# Substitutions in a minibinder against CutR

The target was the transcriptional regulatory protein CutR. Its site combined helices and loops, with a hydrophobic patch bordered by charged side chains.

Target sequence: MEPHQKDRRPLGVPCERISDVRVLVVEDEQLLADAVATGLRREAMAVDVVYDGAAALERVGVNDYDVIVLDRDLPLVHGDDVCRRVVELQMPTRVLMLTASGDVSDRVEGLEIGADDYLPKPFAFTELIARVRALGRRTSVPLPPVLERAGIKLDPNRREVFRDGREIQLAPKEFAVLEVLLRSEGAVVSAEQLLEKAWDENTDPFTNVVRVTVMTLRRKLGEPAVIVTVPGSGYRI

Starting minibinder, 79 residues: SRERRREDAALRKRSLALLDKYKRRLEEIGDPDSPAFRDLLDEALQAKYDLVILGTTSGMNPSERRRLLDFIDFLKRFQ

Every structure and outcome here reflects a computed view of the interface rather than a laboratory measurement.

At the start, the binder's second helix lay across target L31, L32, A35 and G39 and the stretch from K121 to F125. Each round changed the incumbent, the best design so far, and was judged against it. All substitutions were in the binder.

## Round 1: L54→I

The predicted interface with L54→I was worse than the incumbent's. Leucine, on helix 2, had rested against target P122, whereas isoleucine only grazed it. The two are equally large, so branching nearer the backbone probably fitted the proline ring less well.

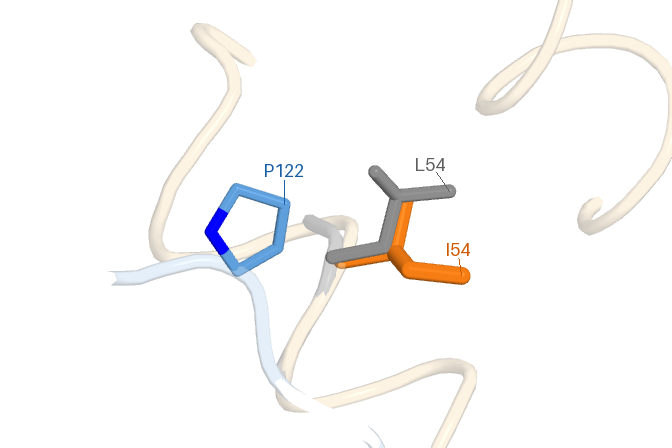
L54→I beside target P122, with the old side chain gray, the new one orange and target residues blue. Here and below, any dashes link polar atoms that lie close in one sampled model; the text goes by what most predictions agree on, which may be fewer bonds.

## Round 2: D42→P and D50→P

In short, D42→P with D50→P gave far worse predicted binding. Binder D42 had formed a salt bridge with target R42, and D50 a hydrogen bond to the backbone of target F125. The variant could not be placed reliably. Prolines remove both carboxylates and could also distort helix 2.

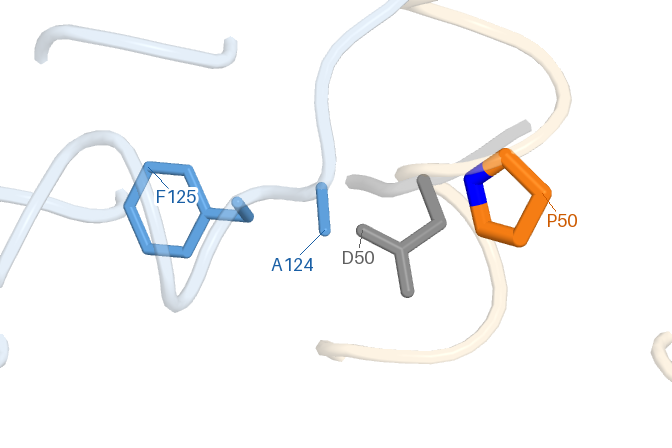
D50→P with target A124 and F125, the variant overlaid on the earlier design's pose.

## Round 3: Q46→G and I53→N

The variant carrying Q46→G and I53→N was predicted to be a much weaker binder. Binder I53 had nestled among target L32, P122, F123 and F125, while Q46 only brushed target F125 and T126. No dependable binding mode emerged. Polar asparagine probably suited that hydrophobic pocket poorly, though glycine may also have loosened helix 2.

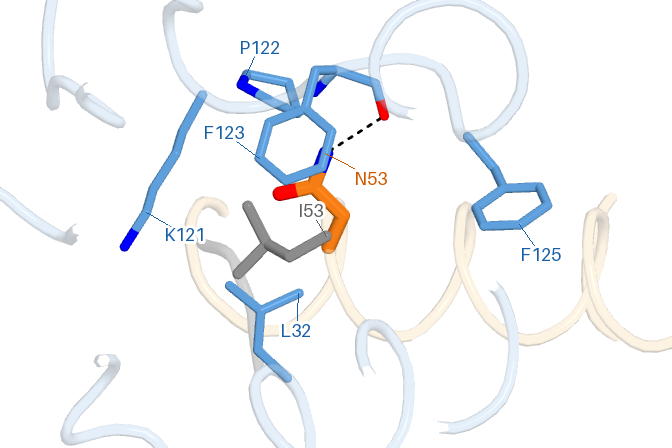
I53→N with target L32, K121, P122, F123 and F125.

## Round 4: Q46→G and K76→R

When Q46→G and K76→R were modeled, the complex was strongly destabilized. The binder's placement became uncertain, although K76, on helix 3, had made no lasting target contact. Two rounds now shared Q46→G, casting suspicion on glycine's low helix propensity, but it was never tested alone.

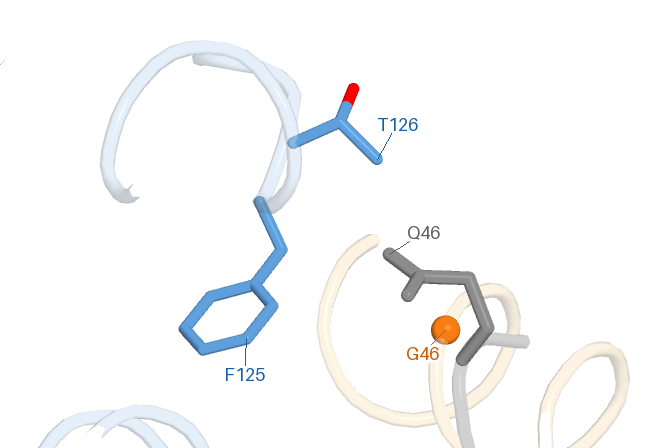
Q46→G with target F125 and T126.

## Round 5: L45→H

L45→H gave a better predicted interface and was carried forward. On helix 2, both leucine and histidine lay against target R42, so the contacts did not explain the gain. A flat, polar imidazole can stack with arginine or accept a hydrogen bond, which may have suited this charged edge.

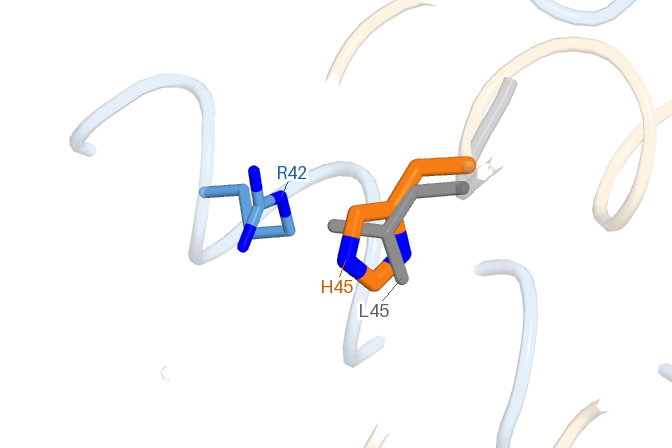
L45→H with target R42.

## Round 6: Y49→R and I53→A

For Y49→R with I53→A, the forecast was much worse binding. Binder Y49 had covered target A35, G39 and F125, next to the pocket holding binder I53. The variant found no convincing position. Adding charge over a nonpolar surface and shrinking the pocket's occupant could each have contributed.

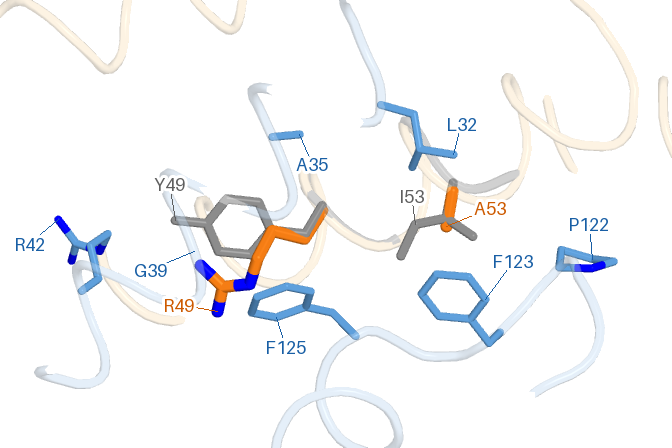
Y49→R and I53→A with target L32, A35, G39, P122, F123 and F125, the variant overlaid on the earlier pose.

## Round 7: Q46→F and Y49→F

With Q46→F and Y49→F, the design was expected to bind more weakly than the incumbent. Binder F46 gained packing against target F125, T126 and I129, and F49 kept tyrosine's partners while adding target T38. However, binder I53 lost target L32, and binder T56 lost target L31. The new packing may have shifted the helix at the expense of more useful contacts.

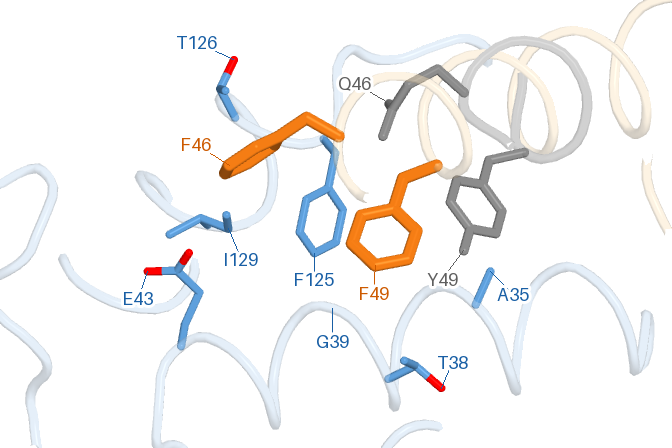
Q46→F and Y49→F with target A35, T38, G39, F125, T126 and I129.

## Round 8: D50→Y and L54→E

Modeling D50→Y with L54→E left the complex far less stable. No trustworthy arrangement remained. Tyrosine replaced the small carboxylate that had bonded to the backbone of target F125, and glutamate put charge where leucine had met target P122. Either could have upset the fit along this stretch.

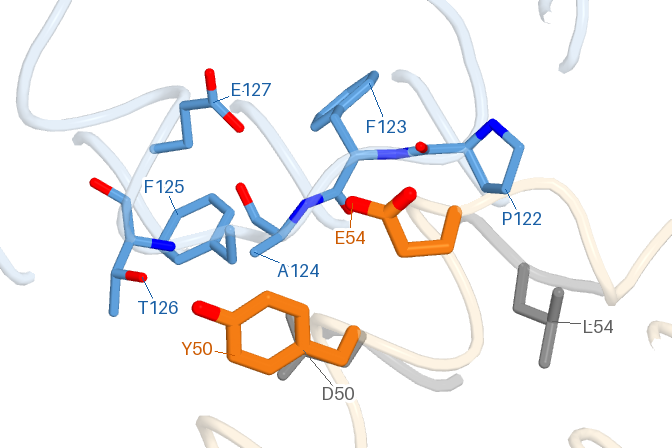
D50→Y and L54→E with target P122 through E127, the variant overlaid on the earlier pose.

## Round 9: R65→F

The computed interface for R65→F was far worse than the incumbent's. Binder R65 had reached from helix 3 to form a salt bridge with target E29, and the variant's placement was unreliable. Phenylalanine cannot pair with a carboxylate and probably sat poorly in these polar surroundings.

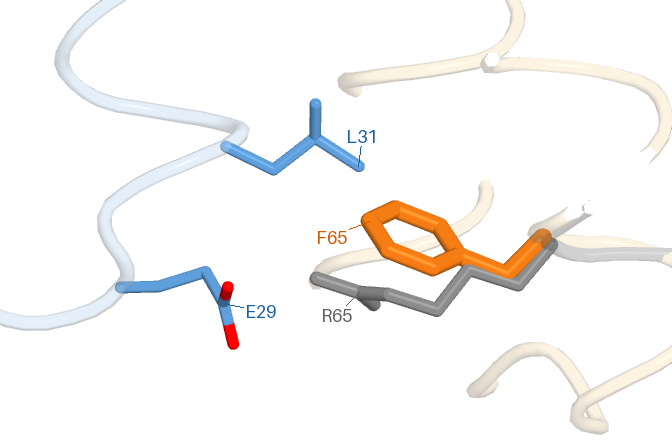
R65→F with target E29 and L31, the variant overlaid on the earlier pose.

## Round 10: R4→L and L54→M

The upshot of R4→L with L54→M was worse predicted binding. On helix 1, R4 had hydrogen-bonded to target S101, while leucine found no steady partner. Methionine only skimmed target P122, as isoleucine had. This hinted again that leucine's shape mattered, although the lost hydrogen bond could share the blame.

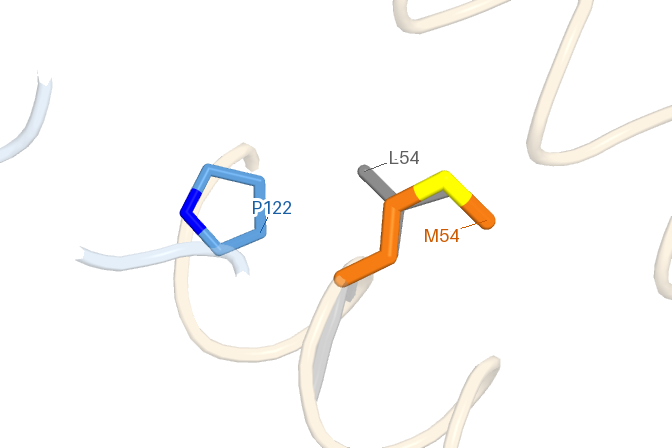
L54→M with target P122.

## Round 11: D8→Y and S15→N

D8→Y with S15→N made a stronger predicted binder, and both were kept. Neither original helix 1 residue had consistently touched the target. Binder Y8 now leaned on target P122, while N15 remained uninvolved. Aromatic rings pack well against proline, making tyrosine a plausible contributor, but the substitutions were not separated.

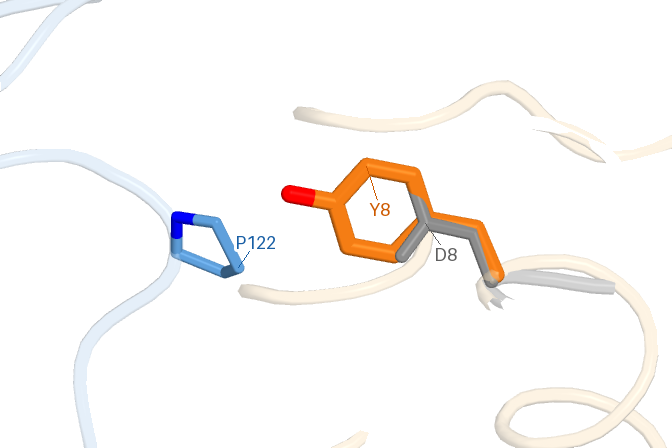
D8→Y with target P122, the old binder overlaid on the new pose.

## Round 12: L11→R and A36→E

When L11→R and A36→E were modeled, the complex was stabilized, and this variant became the incumbent. On helix 1, R11 lightly touched target P122, where leucine had made no steady contact. Binder position 36, on helix 2, had no regular partner before or after. These contacts explained little; charged surface residues may simply have suited the binder's fold.

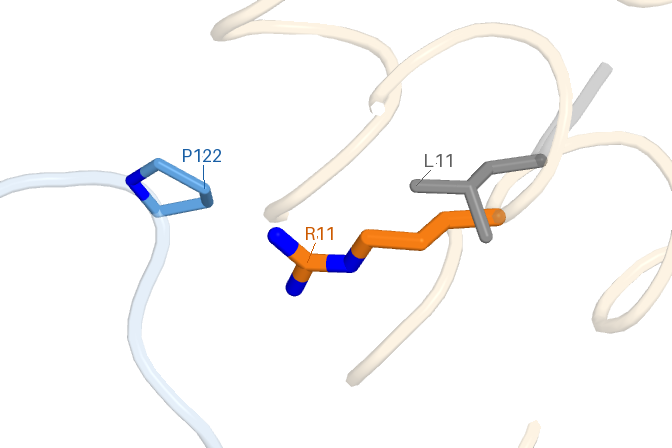
L11→R with target P122.

## Round 13: Y49→L

The predicted interface with Y49→L fell far below the incumbent's. Leucine still met target A35, G39 and F125, so no lost partner accounted for the drop. Tyrosine's broad ring may have covered the shallow surface over alanine and glycine more fully, and a role for its hydroxyl remained possible.

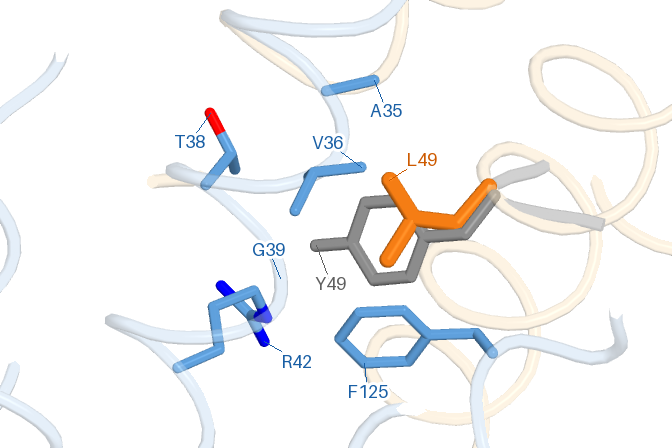
Y49→L with target A35, V36, T38, G39, R42 and F125.

## Round 14: D50→I

Put briefly, D50→I meant far worse expected binding. Isoleucine's side chain could not reproduce aspartate's hydrogen bond to the backbone of target F125, and no credible docking remained. This single substitution showed that the position mattered in the predictions. Proline and tyrosine had also appeared in much poorer variants, consistent with a need for a short polar acceptor.

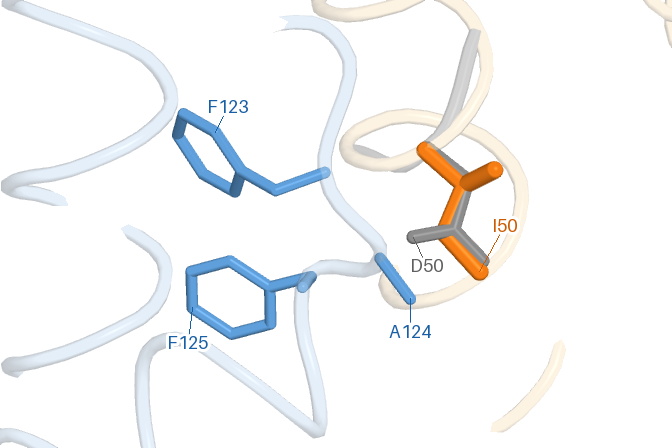
D50→I with target F123, A124 and F125, the variant overlaid on the earlier pose.

## Round 15: R38→K and H45→R

The design with R38→K and H45→R was computed to be a far weaker binder. Binder R38, on helix 2, had lain against target V212, a contact lysine did not maintain. In the incumbent, H45 both packed against and hydrogen-bonded to target R42. Arginine kept the packing but brought like charges together, and binder D42 lost its salt bridge to target R42. Repulsion was a plausible cause, though the effect of R38→K could not be separated.

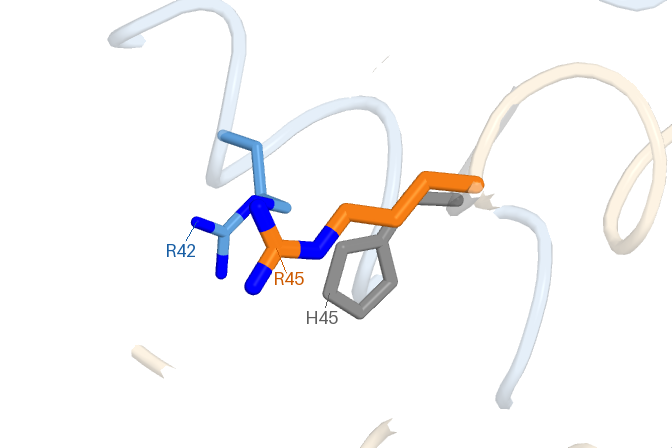
H45→R with target R42.

## The resulting design

The best design came from round 12 and carried D8→Y, L11→R, S15→N, A36→E and L45→H. Its interface was confidently modeled, and its predicted binding was far better than the starting design's.

Final sequence: SRERRREYAARRKRNLALLDKYKRRLEEIGDPDSPEFRDLLDEAHQAKYDLVILGTTSGMNPSERRRLLDFIDFLKRFQ

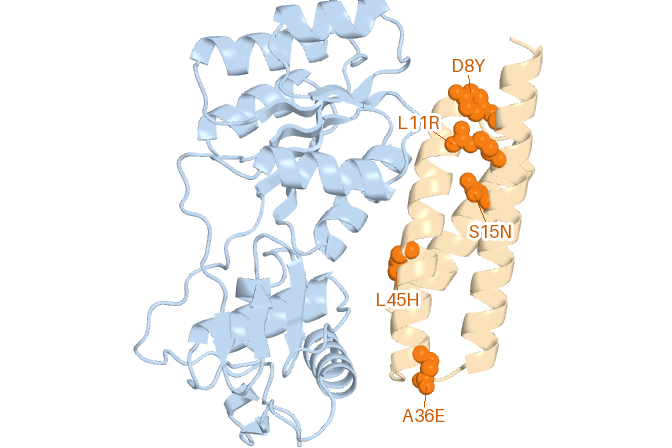
The whole final complex, with the target pale blue, the binder pale orange and side chains that differ from the start as orange spheres.

## What CutR wanted from a binder

The predictions favored a largely hydrophobic face on binder helix 2: tyrosine at 49 over target A35, G39 and F125, isoleucine at 53 in the adjoining pocket, and leucine at 54 against target P122. Binder V52, T56 and T57 extended this face, and P35 met target R219, but none of these was varied. Binder Y8 added aromatic packing on target P122, and binder R38 reached target V212.

Among polar positions, the predictions favored aspartate at 50 for the backbone of target F125, and histidine at 45 with aspartate at 42 around target R42. Arginine was preferred to phenylalanine at 65, although its salt bridge was not among the final contacts.

They disfavored variants with proline or glycine within helix 2, positive charge facing target R42, leucine at 49, small or polar residues at 53, or replacements for D50 or L54. Extra packing brought no predicted gain when existing contacts were lost alongside it.